# Reshaping a minibinder against a Methylobacterium DUF4279 protein

Our target was a DUF4279 domain-containing protein from an unclassified Methylobacterium. Its site spanned a set of strands and nearby loops, mixing aromatic, polar and charged side chains.

Target sequence: MTRTDSSPALKAFATLRFEGDSLDVSTLSEMLGVTPTLAYRKGEPYRLGKRGAEKIGETGYWLLNTKDRLGTPELSDHIAFIVDILAGADKDQTFDRLKSAVGAASLSTLVTLFWFGQAGAQPPTIDPRLEGLVRRLRGAIETDFVTKGRDPERIDGRAA

Starting minibinder, 93 residues: GLREGWTYKPSADFDEGELTVIIIAENEEETEIYEVIIEGADDLSEEEVEEIAEAVMYKVANAKTFEEAERSIRLYLRNLGYLDVKIIIRELN

Co-folded model of the target and the binder:
């Protein structure tokens, strides 16, 4: 079977983000078992990219973005990657420690889901496992779902 | 979505932490030009600039107000790690 030009998903990624004045980058990275895409403590100098200007963190920040870790346009694969980080099969007790650390440090927790689809494509549904884990961290999920466009005969005034 | 009968073409220039995206939206009778200025997104490669410009174009095209477009662009950029960007959107004469 050959791939067609009407493939519904064009691009996807997800992020896992923690922010807070008391964020401890190494502790959080060790609990999650991953190296973040960008992380710094409050007051710590950091750069965005190899030539970016040095900046000072106004709060602690920890971000993992799946964009460069998975090559698939399927948002469900990116969601599964985040779920595995939070509560993979061997990490149930680690999740309880994570939940405690997030609460004790008053960290805000955010998962964002980006999806770009072909005209007429339906946005993906969000895996309830992700929703449950994020709720237990008292966090939020934000979505950024966009389509390329519409056939001229099916204009409907879409909102993002 | 994009309006029927209209074409949208983004172009972008990145210089010293300032990304400027020009969006030309036109049909046979009319031309609309939008400028989106993004400050605080350092060290973008040419490929990253092109990807961001395309995303910005679709967000402006899908929004009902500049405020809505700004929020959508800000979310996208925050997801790439750019937390403290300044975004200015205006229509050019």
């Amino acid at each position: 079977m050959t791939r067609t030009d009407s493939s519904p998903a064009l691009k996807a990624f997800a992020t896992l983000r923690f922010e807070g004045d008391s964020l401890d980058v190494s502790t959080l990275s060790e609990m999650l078992g991953v190296t973040p895409t960008l992380a710094y403590r409050k007051g710590e100098p950091y750069r965005l990219g190899k030539r970016g200007a040095e900046k000072i963190g106004e709060t602690g920040y920890w971000l993992l973005n799946t964009k460069d870790r998975l090559g698939t346009p399927e948002l469900s694969d990116h969601i599964a990657f985040i779920v595995d980080i939070l509560a993979g099969a061997d990490k149930d007790q680690t999740f309880d420690r994570l939940k405690s650390a997030v609460g004790a440090a008053s960290l805000s927790t955010l998962v964002t889901l980006f999806w770009f689809g072909q005209a007429g494509a339906q946005p993906p549904t969000i895996d309830p496992r992700l929703e449950g884990l994020v709720r237990r961290l008292r966090g939020a999920i934000e979505t950024d779902f966009v389509t390329k466009g519409r056939d001229p005969e099916r204009i409907d005034g879409r909102a993002a | 979505g994009l309006r029927e009968g209209w074409t949208y073409k983004p172009s972008a220039d990145f210089d010293e932490g300032e990304l400027t995206v020009i969006i030309i939206a036109e049909n046979e009778e009319e031309t609309e030009i939008y400028e989106v200025i993004i400050e605080g997104a350092d060290d973008l490669s040419e490929e990253e600039v092109e990807e961001i410009a395309e995303a910005v174009m679709y967000k402006v095209a899908n929004a009902k107000t500049f405020e809505e477009a700004e929020r959508s662009i800000r979310l996208y950029l925050r997801n790439l790690g750019y937390l403290d960007v300044k975004i200015i959107i205006r229509e050019l004469n």

Every structure and binding effect here was computed rather than measured, and could be mistaken. The starting design had no reliable placement on the target. Each round added mutations to the best design so far, which I'll call the current lead.

## Round 1: R78E/N79D/K86E

R78E/N79D/K86E was predicted to be beneficial, and the variant became the current lead. The binder now had a defined pose, with E78 and D79 on its second helix forming salt bridges to target R17. D79 also rested against target F13, T15 and T112, hydrogen-bonded to those threonines, and bonded through its backbone to N65. Binder E86, on a strand, made no lasting contact. Removing a positive charge near R17 and adding acids plausibly helped, though the mutations arrived together.

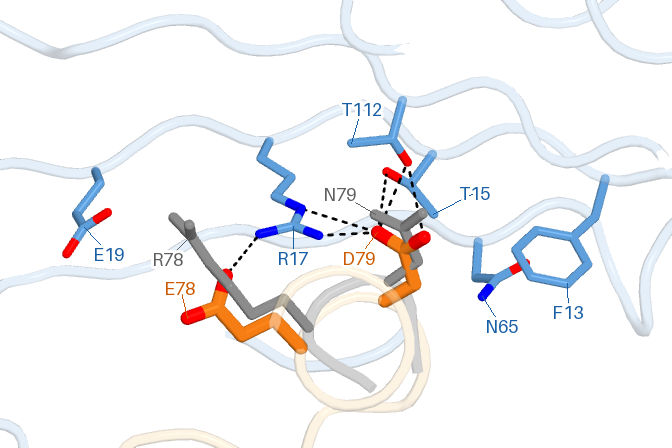
N79D and R78E near target F13, T15, R17 and T112, with old side chains gray, new ones orange and target residues blue. In every panel, a dashed line is a polar contact in that particular model; a bond that most other predictions lack is treated as absent in the text.

## Round 2: Y58M/S72H/D79Y

Y58M/S72H/D79Y was predicted to be severely damaging. In the lead, binder Y58, on the first helix, lay against target F116, V146 and K148, S72 grazed target D144, and D79 paired with R17. The variant gave up a ring and a charge, and could no longer be placed reliably.

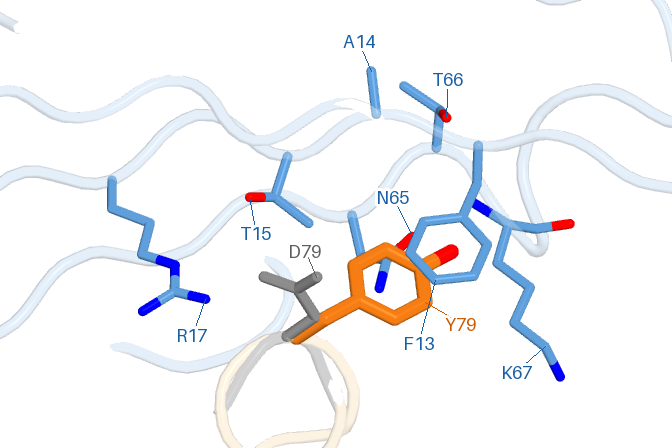
D79Y, laid onto the earlier pose, beside target F13, T15, R17 and N65.

## Round 3: L44E/S72H/E78W

For L44E/S72H/E78W, the prediction was strongly deleterious. No clear pose emerged. Binder L44 and S72 had only brushed target R51 and D144, respectively, whereas E78 had a salt bridge to R17, which tryptophan cannot make. That loss may have mattered, but so might S72H, shared with the previous round.

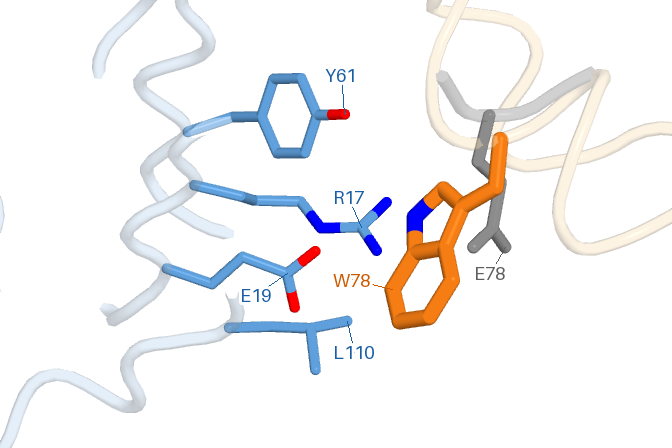
E78W near target R17, E19, Y61 and L110.

## Round 4: E51L/G81R

E51L/G81R was predicted to be damaging. Leucine removed the first-helix acid that had paired with target K67. Binder G81 had skimmed target L38, L48 and L63, greasy surroundings that probably suited a long, charged arginine poorly. The pose became uncertain.

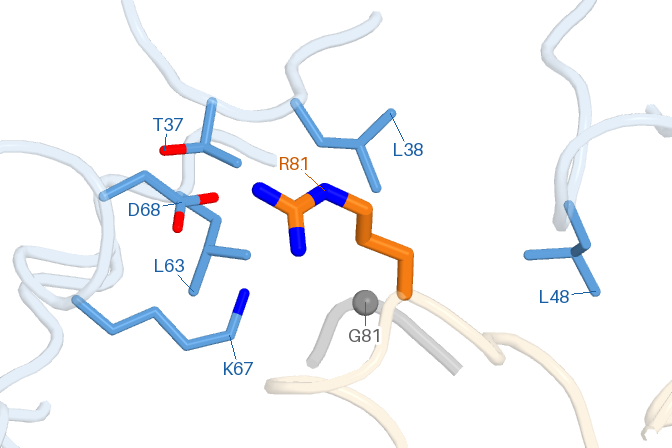
G81R among target L38, L48, L63 and K67.

## Round 5: G40Y/L44D/D79T

Next came G40Y/L44D/D79T, predicted to be deleterious. In the binder's loop, G40 had hydrogen-bonded through its backbone to target K55, and L44 had just reached R51. Threonine at 79 remained polar but lacked the charge for a salt bridge. Without a dependable new pose, we cannot say which change mattered.

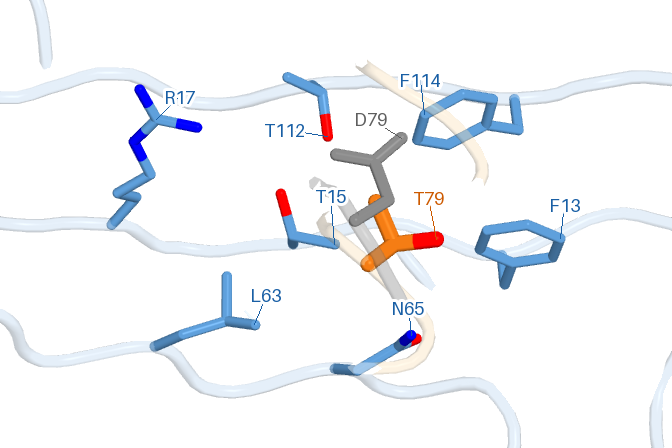
D79T beside target F13, T15, R17 and T112.

## Round 6: D43W/K59N/D79Y

D43W/K59N/D79Y was predicted to be highly damaging. Each mutation removed a charged partner: binder D43 had paired with target R51, K59 with target D144, and D79 with target R17. D43 had also hydrogen-bonded to the backbone of target K50. Losing these pairings while adding bulky rings could explain why no convincing pose remained.

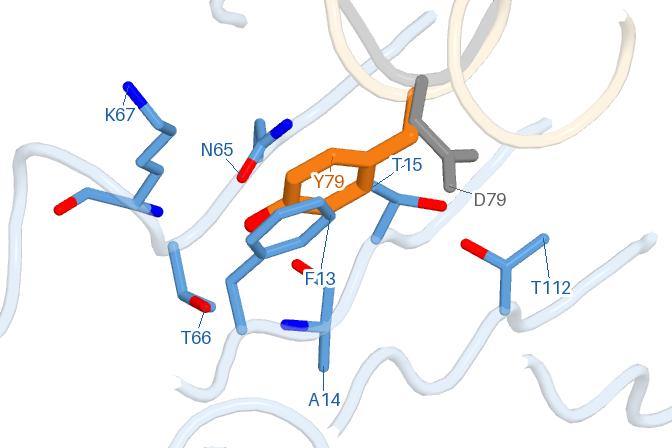
D79Y, superimposed on the earlier pose, near target F13, T15, N65 and T112.

## Round 7: E4D/Y58F

The pair E4D/Y58F was predicted to be deleterious. Binder E4, in a loop, had formed a salt bridge with target R150, and aspartate shortened its reach. F58 kept the ring that had met target F116, V146 and K148, but dropped the hydroxyl. Notice that even these conservative mutations left the placement in doubt.

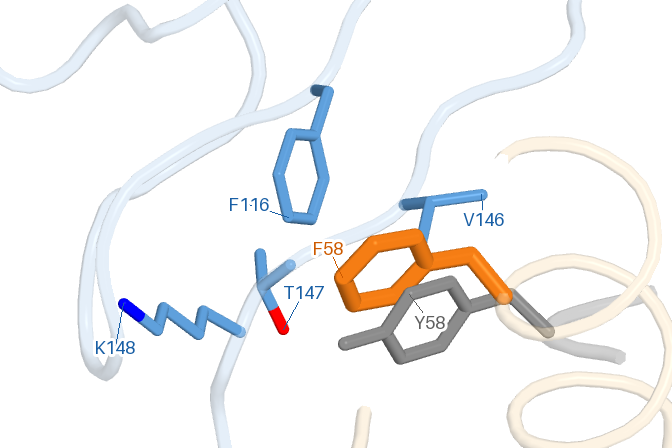
Y58F beside target F116, V146, T147 and K148.

## Round 8: A55I/N62G

A55I/N62G was predicted to be strongly advantageous, and both mutations joined the current lead. On the first helix, A55 had made no consistent contact, while the larger isoleucine nestled against target F114 and F116. G62 gave up a faint touch on target V146. Elsewhere, binder E4 lost its bridge to R150, and D79 its packing on T112. Covering the aromatic patch is the likeliest explanation for the gain, although A55I was never tried alone.

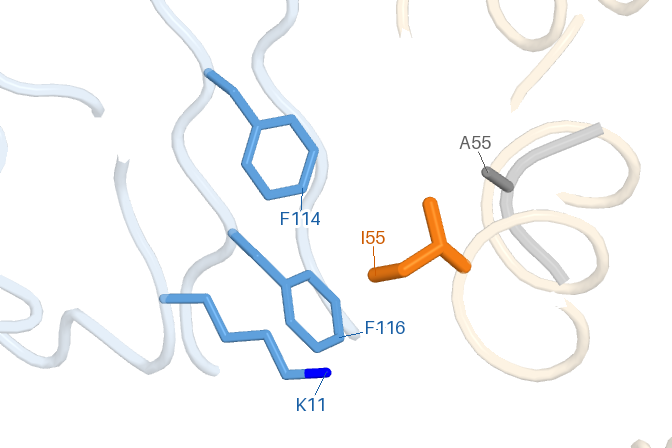
A55I with target K11, F114 and F116.

## Round 9: E78R/E91I

E78R/E91I was predicted to be damaging. Restoring arginine at binder position 78 replaced the salt bridge to target R17 with like charges side by side. The pose shifted, and binder D43 let go of target R51. New bridges, from R78 to target E142 and from binder E54 to target K148, apparently did not compensate. Position 91 stayed off the interface.

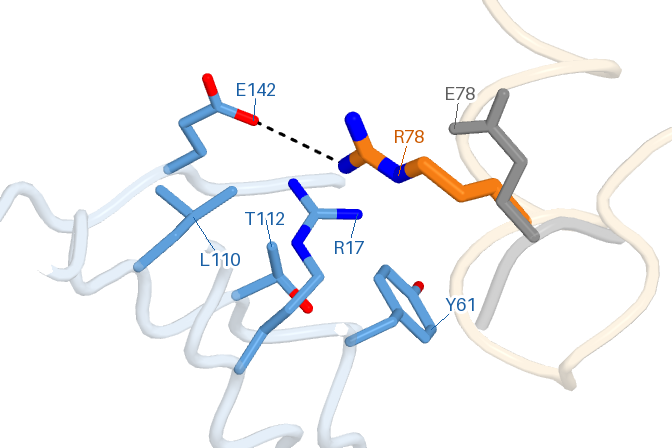
E78R near target R17, T112 and E142.

## Round 10: D79Y/D84Q

With D79Y/D84Q, the predicted effect was highly deleterious. Y79 lay against target F13, T112 and D144 and hydrogen-bonded to E142, but lost aspartate's links to T15 and R17. Binder Q84 kept a hydrogen bond to target Y46 and added contact with K55. Every variant carrying Y79 had fared much worse, suggesting that the ring was too bulky here, though it always had company.

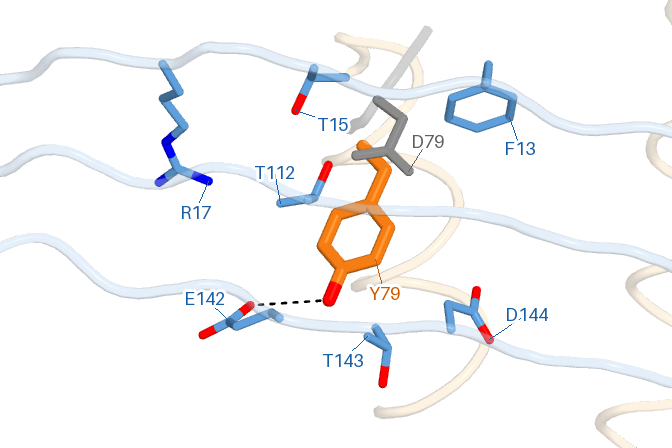
D79Y among target F13, T112, E142 and D144.

## Round 11: T65K/L83W

T65K/L83W was predicted to be severely deleterious. Binder T65 had no regular partner, but L83, also in a loop, had been tucked among target L38, Y40, L48 and Y61. The variant found no trustworthy pose, perhaps because tryptophan overfilled that hydrophobic niche.

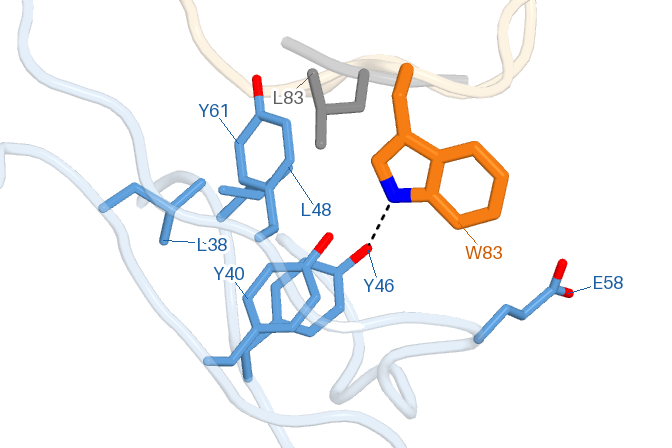
L83W near target L38, Y40, L48 and Y61.

## Round 12: L2I/E78N/L80A

The combination L2I/E78N/L80A was predicted to be very damaging. N78 lost the salt bridge to target R17, and where binder L80 had leaned on target F13 and K67, alanine hardly reached them. Position 2 remained marginal, and the binder's D43 parted from R51. The second helix had probably surrendered too much charge pairing and packing.

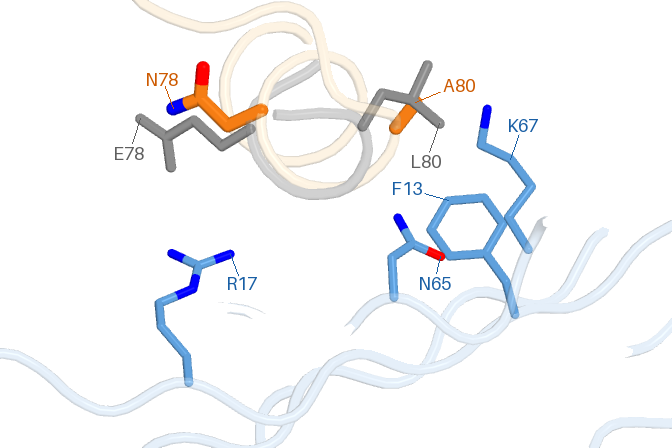
L80A and E78N with target F13, R17, N65 and K67.

## Round 13: L2Y/Y76M

L2Y/Y76M was predicted to be deleterious. On the second helix, Y76 had spanned target F13 and F114, while methionine held only F114. Binder Y2 settled against target G149, and salt bridges rearranged, with binder E48 replacing E51 at target K67 and D43 losing R51. A flat ring may cover those phenylalanines better than a flexible chain.

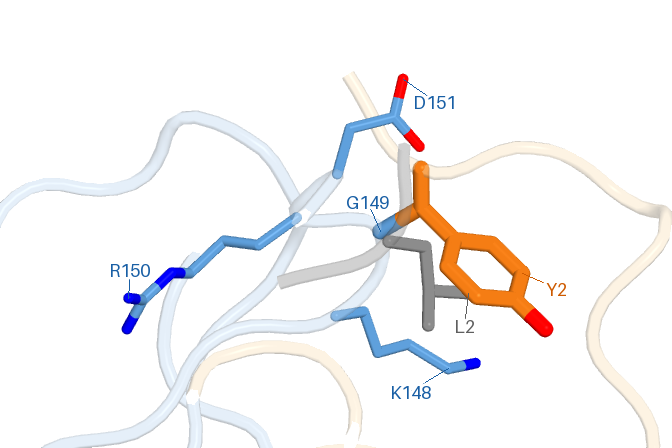
L2Y beside target K148, G149 and R150.

## Round 14: G1Y/Y34M

G1Y/Y34M was predicted to be roughly neutral, and the current lead stayed unchanged. Neither binder position engaged the target before or after. Binder D43 lost contact with target R51 here too, which suggests that this loss alone did not explain the earlier setbacks.

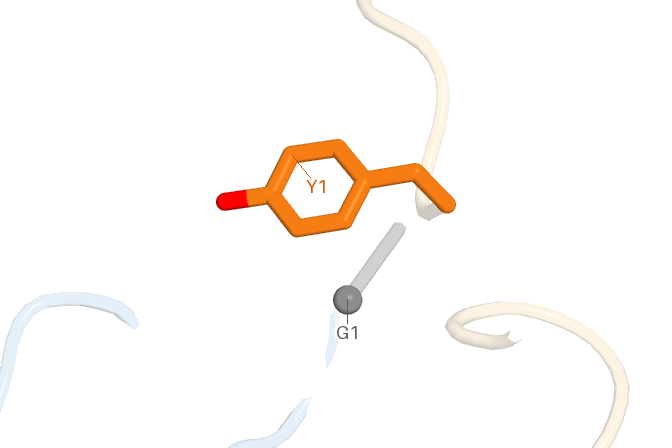
G1Y, with the old binder laid onto the new pose and no target residue close enough to draw.

## Round 15: R3W/E51A

Then came R3W/E51A, predicted to be damaging. Binder E51 had formed salt bridges with target K11 and K67, whereas alanine merely grazed K11, and the pose moved. Position 3 had no stable contact either way, so the missing acid is the more likely cause, consistent with round 4.

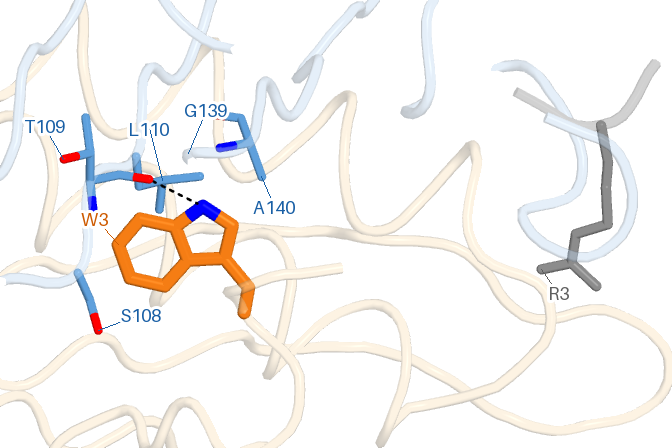
R3W, with the old binder laid onto the new pose, and target S108, T109, L110, G139 and A140.

## Round 16: K64L/Y76Q

K64L/Y76Q was predicted to be strongly deleterious. Glutamine only skimmed target F13 and F114, where tyrosine had packed. Binder position 64, previously unengaged, gained contact with target E153 and a backbone hydrogen bond with D156. As in round 13, new loop contacts seemed a poor trade for the ring at 76.

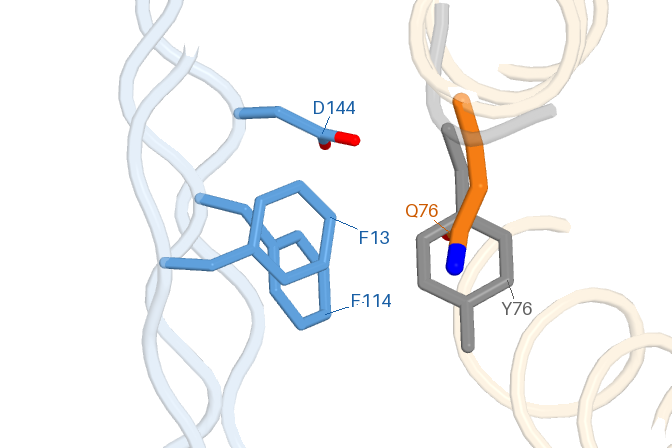
Y76Q beside target F13, F114 and D144.

## Round 17: D79Q/E91P

D79Q/E91P was predicted to be advantageous, and this variant took over as the current lead. Binder D79 had paired with target R17 but also sat near the like-charged D144. Glutamine gave up that salt bridge and a hydrogen bond to T112, instead hydrogen-bonding to D144 while packing against F13, T15 and T112. Binder L75 gained contact with target E142, and L80 left K67. Relieving repulsion plausibly helped, though P91, away from the interface, may have contributed.

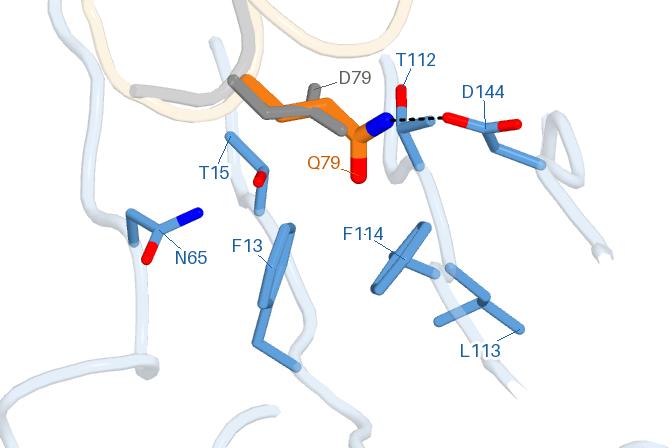
D79Q among target F13, T15, T112 and D144.

## Round 18: G40E/Y76E

G40E/Y76E was predicted to be severely damaging. Binder G40 had lightly touched target L48, and Y76 had covered F13 and F114. Both mutations put acids where the neighbors had been hydrophobic, a likely reason that the pose became unreliable.

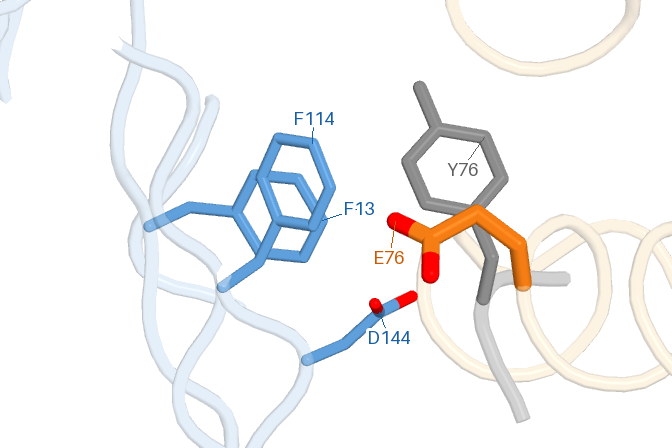
Y76E near target F13, F114 and D144.

## A55I/N62G/R78E/N79Q/K86E/E91P: what the target wanted

The best design was the one from round 17. It had a confidently modelled interface and was predicted to be far better than the start.

Its sequence: GLREGWTYKPSADFDEGELTVIIIAENEEETEIYEVIIEGADDLSEEEVEEIAEIVMYKVAGAKTFEEAERSIRLYLEQLGYLDVEIIIRPLN

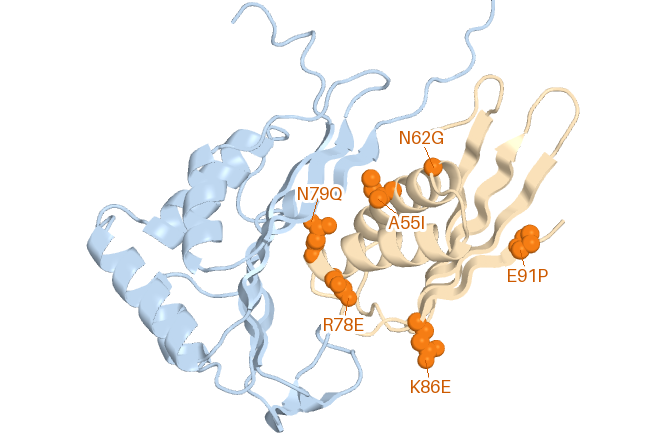
The whole final complex, with the target pale blue, the binder pale orange and side chains that differ from the start as orange spheres.

So what should we take away? The predictions favored hydrophobic cover for the target's phenylalanines: binder I55 on F114 and F116, Y58 on F116, Y76 on F13 and F114, and L80 on F13. A leucine at binder position 83 suited the niche formed by target L38, Y40 and Y61.

Around that core, they favored complementary charges, with binder E78 facing target R17, E51 facing K67, and K59 facing D144. At binder position 79, between target R17 and D144, a neutral glutamine capable of hydrogen bonding appeared to fit best.

Because mutations always came in groups, each preference remains an inference. With that caution, the predictions favored keeping the ring at binder position 76 and the acids at 51 and 78, and avoiding tyrosine at 79, alanine at 80, arginine at 81 and tryptophan at 83.